The surface this nanobody covers on bacterial small ribosomal subunit protein bS6 is mainly a helix, the loop after it and the strand that follows.

Target sequence: MTKGGKMLNKYESMVVITPTLSEENAKKENESIKDFIKKNGGEILNSDEWGKKRLAYQINKFKEGYYFINYFTLDSTKLTKLDRFYKLHEYVIRNNILTK

Starting binder: QWQLVESGGGLVQAGGSLRLSCTASGFTLSNYDMGWYRQTAGNEREWVAFIYSNGDLDYADSVKGRFTISRDNAKNTVYLQMNSLKPEDTAVYYCAAVSTRGIDPFSGYTRYWGQGTPVTVSS

The two are predicted to dock like this:
Amino acid sequence: MTKGGKMLNKYESMVVITPTLSEENAKKENESIKDFIKKNGGEILNSDEWGKKRLAYQINKFKEGYYFINYFTLDSTKLTKLDRFYKLHEYVIRNNILTK
Amino acid sequence: QWQLVESGGGLVQAGGSLRLSCTASGFTLSNYDMGWYRQTAGNEREWVAFIYSNGDLDYADSVKGRFTISRDNAKNTVYLQMNSLKPEDTAVYYCAAVSTRGIDPFSGYTRYWGQGTPVTVSS
Repeated sequence: MTKGGKMLNKYESMVVITPTLSEENAKKENESIKDFIKKNGGEILNSDEWGKKRLAYQINKFKEGYYFINYFTLDSTKLTKLDRFYKLHEYVIRNNILTK
Repeated sequence: QWQLVESGGGLVQAGGSLRLSCTASGFTLSNYDMGWYRQTAGNEREWVAFIYSNGDLDYADSVKGRFTISRDNAKNTVYLQMNSLKPEDTAVYYCAAVSTRGIDPFSGYTRYWGQGTPVTVSS
């Protein structure tokens, strides 16, 4: 386990899940994101579910999606892995990662 | 016009091999993260293997050690070498290109798809 107070930064990440999933399945997808963060040595501090919301701009053909905001710690060297996790999983249609 | 065309699918006996090809036209394939997905009837499409623009590779656990993704920039083509095939590998295989633009709070990833090439592995 690689860990140290100086090595873990705090992040906020908004994730938008495709509206083609049920709300229950969208929640499961966000749980898999949180599990991935923990697998990489991070800690989930909080998770907000905003539910199905209309997008300010259309992404691909979608005008809405399920919004989740995860607050977590993670070693900054693992951010590329999280970004790639989002890329690999088709159900993630939009995301951000902000340093806190 | 941007296009991805898959080829190389077919029927093969368990234990056999196939090589899938995905040729891009209208854009330079090496500027994108490229990958293969597969889909069985009634299920969501799942990722299989990825080659990132910087050359890094990712494989799904179910195919590690059996499948190899590679890229030929001169031919603008991505390959998936599938060895030791199992009936469980039966699916329609899709090539995908994903934007390398990184994370943007107002942009999503743009995923471009080929039409798919079916693979059937008989026991």

All structures and changes in binding described here are computed predictions, not measurements. Numbering is sequential along each chain, with no antibody scheme.

At the start, binder Tyr52 and Asp56 meet target Arg84, binder Asp33 and Val98 meet Lys87, and binder Trp47 and Phe50 rest on Leu88. The binder's CDR3 also reaches the target's loop and strand.

Round 1 puts aspartate in place of binder Tyr109, a CDR3 residue that lies against target Tyr86 and Lys87 and hydrogen-bonds to Asp83. Predicted binding drops sharply. No reliable pose emerges, plausibly because the ring's packing is gone and a negative charge now faces Asp83.

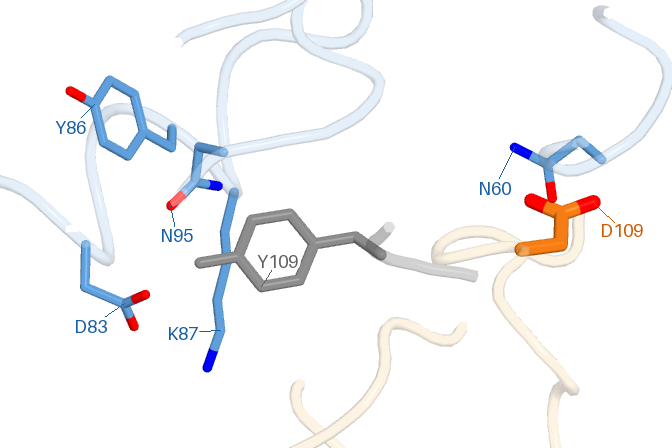
Aspartate (orange) in place of Tyr109 (gray), overlaid on the earlier pose, with target residues including Asp83, Tyr86 and Lys87 in blue. These views use one predicted model apiece and draw its polar contacts as dashes; the discussion ignores those that don't recur across predictions.

Round 2 puts glutamate in place of both Tyr109 and the binder's Tyr52, which leans on target Arg84 from CDR2. With these mutations, the binder likely ranks far below the running best. It cannot be placed with confidence, and neither lost ring can be blamed separately.

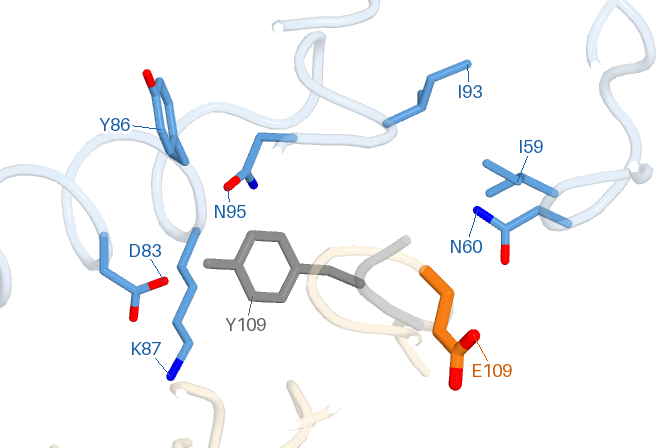
Glutamate in place of Tyr109, overlaid on the earlier pose near target Asp83, Tyr86 and Lys87.

Round 3 changes only the ring against target Arg84, with aspartate in place of binder Tyr52. This sequence is predicted to bind far more loosely. Its pose is uncertain. An acid might seem a good partner for arginine, but this position appears to need the broad packing surface of the ring.

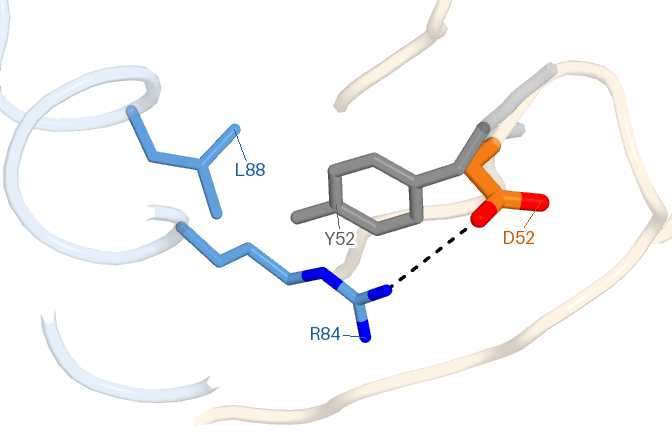
Aspartate in place of Tyr52, with target Arg84 and Leu88.

Round 4 puts valine in place of binder Tyr109, beside target Asp83, Tyr86 and Lys87. The thing to know about this mutation is that it weakens the modelled interaction. Valine gives up those contacts and bonds backbone to backbone with target Ile93. Binder Pro105 and Ser107 gain backbone hydrogen bonds to target Asn96 and Asn95, and binder Phe106 reaches Val16, but these apparently do not repay the loss of the ring.

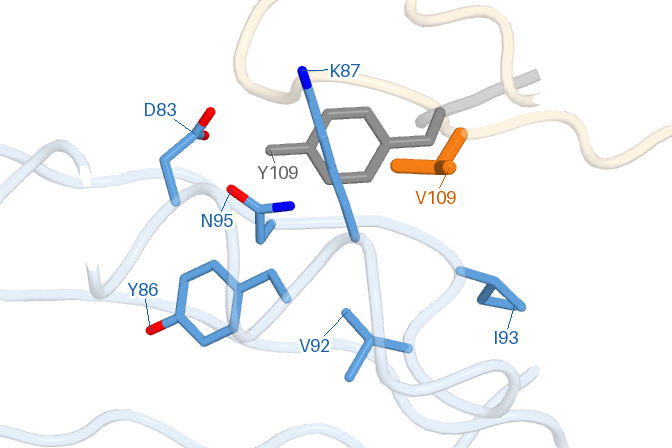
Valine in place of Tyr109, with target Tyr86, Lys87 and Ile93.

Round 5 tries serine in place of binder Gly108, which only grazes target Ile59, Ile93 and Arg94 from CDR3. Predicted binding rises greatly, and this becomes the running best. Serine hydrogen-bonds to Arg94. Binder Pro105 settles on target Asn96 and Leu98, and binder Asp61 forms a salt bridge with Lys39, while Tyr109 loses a hydrogen bond to target Asp83. Besides adding a polar contact, replacing glycine may steady the loop.

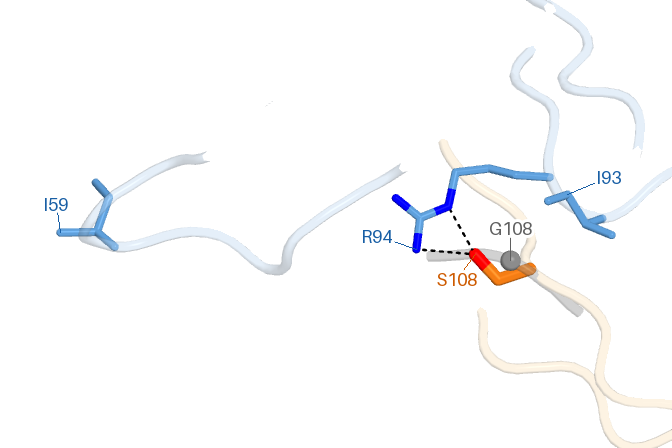
Serine in place of Gly108, with target Ile59, Ile93 and Arg94.

Round 6 puts glutamine in place of both binder Asp58, which brushes target Arg84 and Leu88, and binder Phe106, which rests on Asn96. With this pair, the design is expected to rank far below the running best. Gln58 stays marginal, while Gln106 lies against target Arg94 and hydrogen-bonds to it. Binder Pro105 loses its packing, and Arg45 its salt bridge to target Glu90. Removing the ring may unseat CDR3, though the mutations are not tested apart.

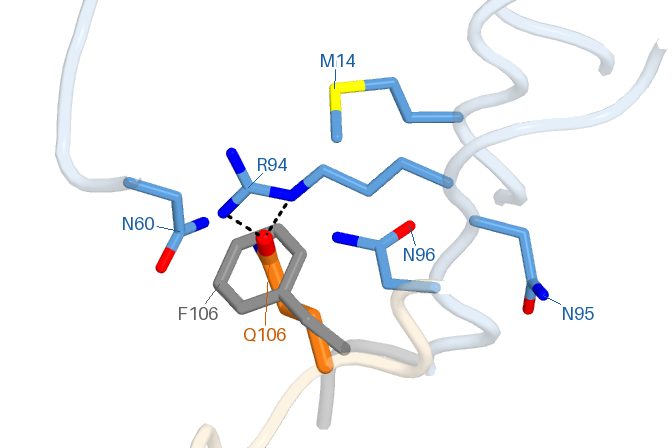
Glutamine in place of Phe106, with target Met14, Arg94 and Asn96.

Round 7 puts glutamate in place of binder Arg101, a CDR3 residue with no lasting target contact. The resulting sequence binds much more loosely in the prediction. Glutamate finds no steady partner either, yet the pose shifts: binder Asp33 leaves target Lys87 for Arg84 and Leu88, and binder Glu44 meets Leu21. The charge reversal presumably acts indirectly, perhaps through loop shape.

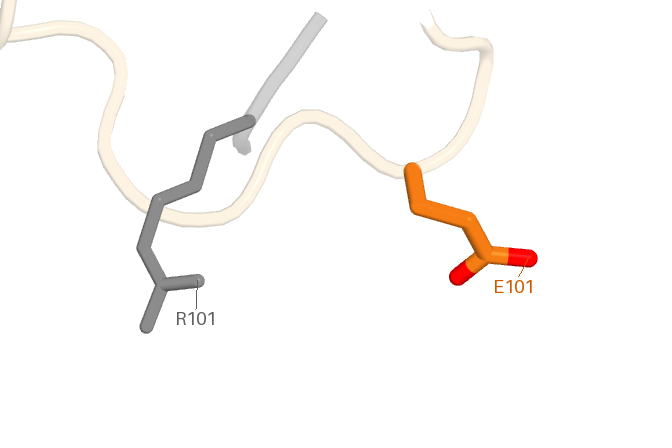
Glutamate in place of Arg101, with the old binder overlaid on the new pose and no target residue near enough to draw.

Round 8 combines arginine in place of binder Tyr52, on target Arg84, with leucine in place of binder Tyr109, which now sits against Tyr86, Lys87 and Val92 and hydrogen-bonds to Ile93 and Asn95. The main point is that the pair greatly weakens the computed interaction. No dependable pose is found. Repulsion between the arginines and loss of aromatic packing could each contribute.

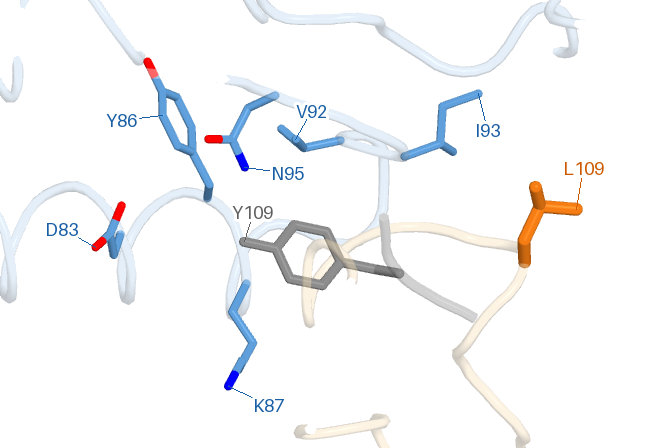
Leucine in place of Tyr109, overlaid on the earlier pose near target Tyr86, Lys87 and Val92.

Round 9 tries glutamine in place of binder Asn54, a CDR2 residue just within reach of target Arg84. Predicted binding holds about steady, and the running best is unchanged. Glutamine makes no persistent contact, and binder Asp56 stops packing against Arg84. Position 54 seems peripheral enough to tolerate a longer amide.

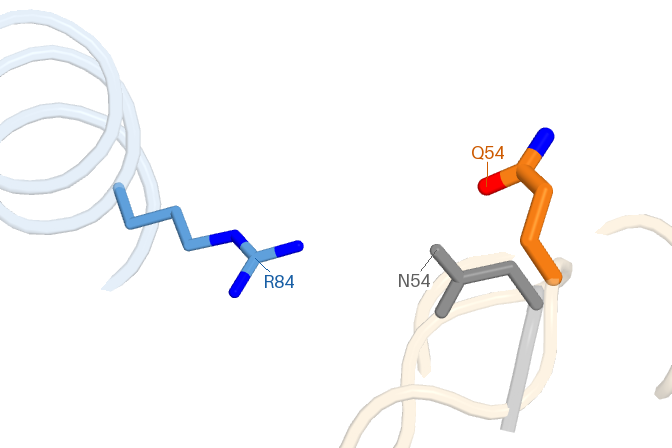
Glutamine in place of Asn54, with target Arg84.

Round 10 puts glutamate in place of binder Asp56, salt-bridged to target Arg84, and tyrosine in place of binder Val98, which touches Lys87. With both, the binder likely ranks far below the running best. Its placement is unresolved. The longer acid may misalign the salt bridge, or the ring may crowd Lys87.

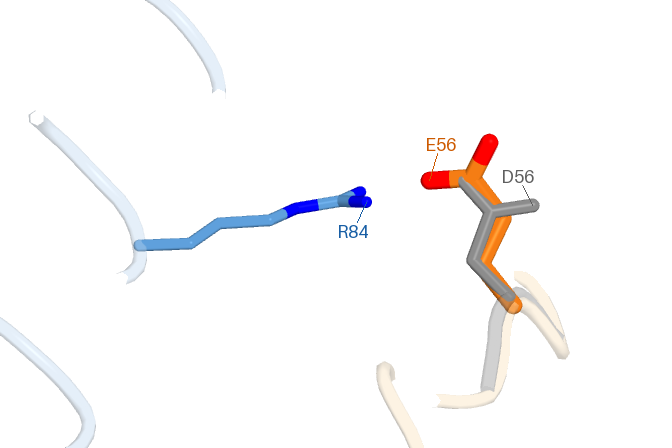
Glutamate in place of Asp56, overlaid on the earlier pose beside target Arg84.

Round 11 alters the binder's ring and acid on target Arg84, with isoleucine in place of Tyr52 and glycine in place of Asp56. This sequence is modelled as binding far more loosely. It has no convincing pose, probably because Arg84 loses aromatic packing and a charge partner together.

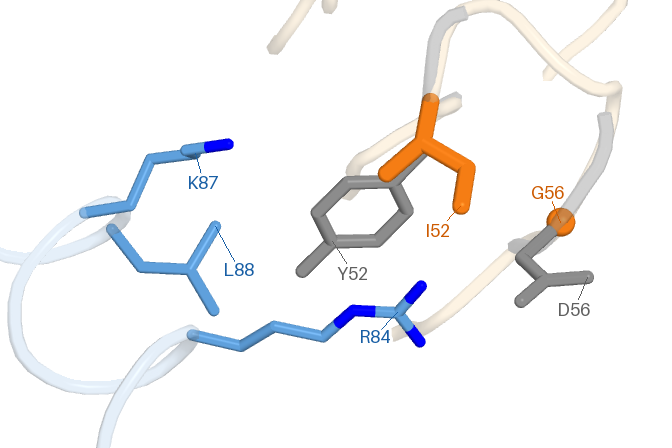
Isoleucine in place of Tyr52 and glycine in place of Asp56, overlaid on the earlier pose near target Arg84, Lys87 and Leu88.

Round 12 puts glycine in place of binder Pro105, which rests on target Asn96 and Leu98, and asparagine in place of binder Ser108, hydrogen-bonded to Arg94. What matters is that the pair strengthens the predicted interaction, and both mutations join the running best. Gly105 only skims target Asn95 and Asn96, while Asn108 lies against Tyr57 and Arg94 and hydrogen-bonds to Tyr57. The amide's reach, a freer backbone or both may be responsible.

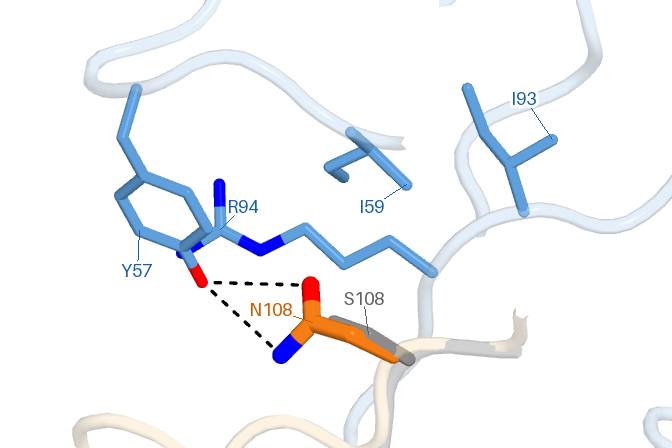
Asparagine in place of Ser108, with target Tyr57, Ile59 and Arg94.

Round 13 tries phenylalanine in place of both binder Asn54, at the fringe of target Arg84, and binder Asn108, against Tyr57 and Arg94. Computed binding drops. Phe54 packs against Arg84, and Phe108 against target Tyr57, Ile59 and Arg94, without the hydrogen bond. Binder Phe50 also gains contact with Lys87, and Asp58 a salt bridge to Arg84. The added contacts do not explain the decline, though losing a polar group at 108 might.

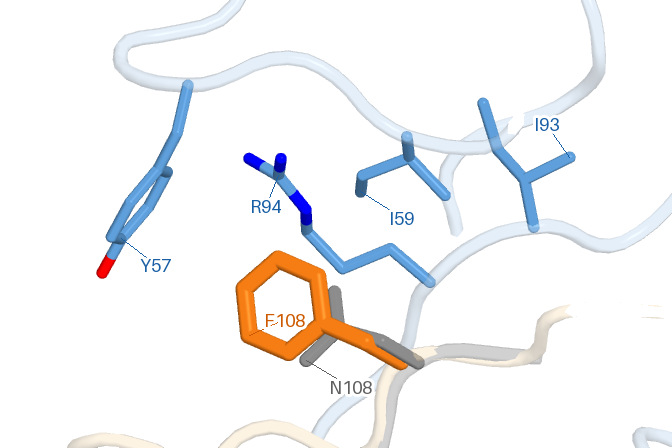
Phenylalanine in place of Asn108, with target Tyr57, Ile59 and Arg94.

Round 14 puts tyrosine in place of binder Asp33 and tryptophan in place of Asp56, the salt-bridge partners of target Lys87 and Arg84 respectively. With these rings, the binder is expected to fall far below the running best. Each still touches the same target residue, but the salt bridges are gone. Binder Val98 loses Lys87, while Tyr109 gains packing on target Asn95. Bulk seems a poor substitute for charge pairing here.

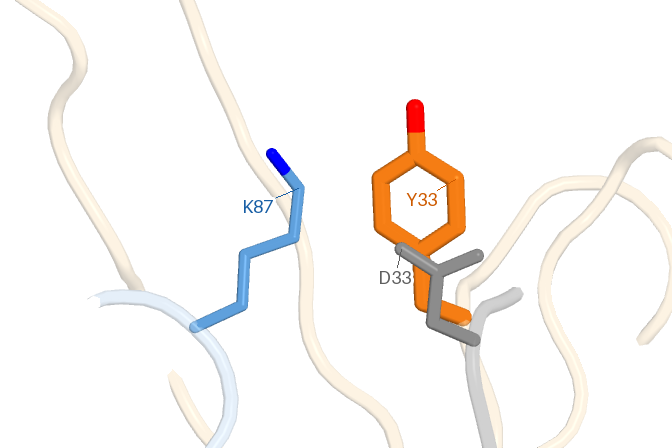
Tyrosine in place of Asp33, with target Lys87.

Round 15 puts glycine in place of binder Arg111, which lies against target Glu90 and hydrogen-bonds to the backbone of Tyr86, Lys87, His89, Glu90 and Val92. The sequence with this CDR3 mutation is predicted to bind far more loosely. No trustworthy pose remains. Arginine suits the exposed carbonyls at the end of a helix, and glycine likely removes that anchor.

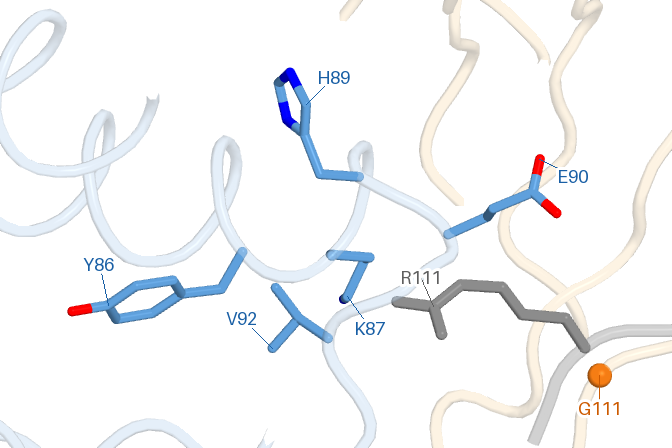
Glycine in place of Arg111, overlaid on the earlier pose near target Tyr86, Lys87, His89, Glu90 and Val92.

Round 16 puts valine in place of binder Ser99 and isoleucine in place of Gly102, CDR3 residues with no stable target contact. The thing to know about these mutations is that they strengthen the modelled interaction, and both are carried forward. Neither new residue engages the target steadily, so contacts do not explain the gain. Branched side chains may help hold the loop in shape.

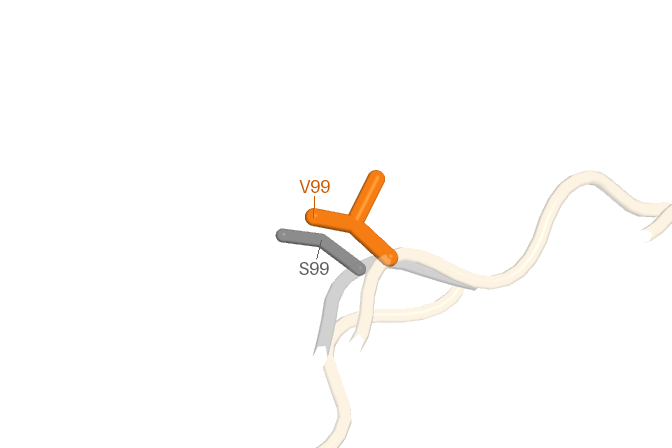
Valine in place of Ser99, with no target residue near enough to draw.

Round 17 tries glutamine in place of binder Val98, which sits against target Lys87. Predicted binding drops, and valine stays. Glutamine still touches Lys87, but binder Asp33 loses its packing there, and Asp61 its salt bridge to target Lys39. A compact nonpolar side chain probably fits better beside the lysine.

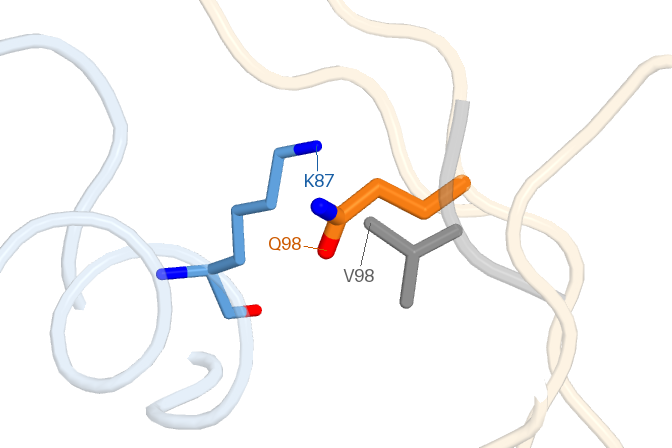
Glutamine in place of Val98, with target Lys87.

The best design overall carries valine in place of Ser99, isoleucine in place of Gly102, glycine in place of Pro105 and asparagine in place of Gly108. It ranks far above the start in predicted binding, with a confidently modelled interface.

Its sequence: QWQLVESGGGLVQAGGSLRLSCTASGFTLSNYDMGWYRQTAGNEREWVAFIYSNGDLDYADSVKGRFTISRDNAKNTVYLQMNSLKPEDTAVYYCAAVVTRIIDGFSNYTRYWGQGTPVTVSS

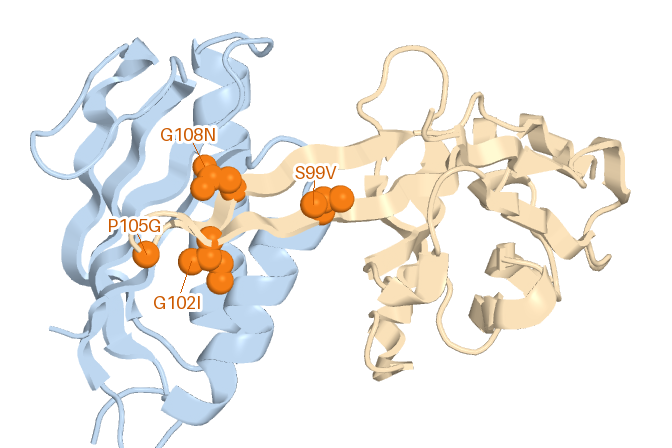
The whole final complex, with the target pale blue, the binder pale orange and side chains that differ from the start as orange spheres.

Along the target's helix, the predictions favor short acids paired with packing residues: binder Asp56 and aromatic Tyr52 on Arg84, and binder Asp33 and compact Val98 on Lys87. Binder Trp47 and Phe50 cover target Leu88, and Arg45 and Trp113 meet target Glu90, though none of these is varied. Where helix gives way to loop and strand, the predictions favor binder Arg111 for its bonds to the target backbone and Tyr109 for its ring.

Near target Arg94, they favor a small polar residue at binder position 108. On the evidence of paired mutations, they also favor Phe106, Gly105 with Asn108, and Val99 with Ile102. They argue against acids at binder positions 52, 101 and 109, against removing the side chain of Arg111, and against trading salt bridges or hydrogen bonds for bulky rings.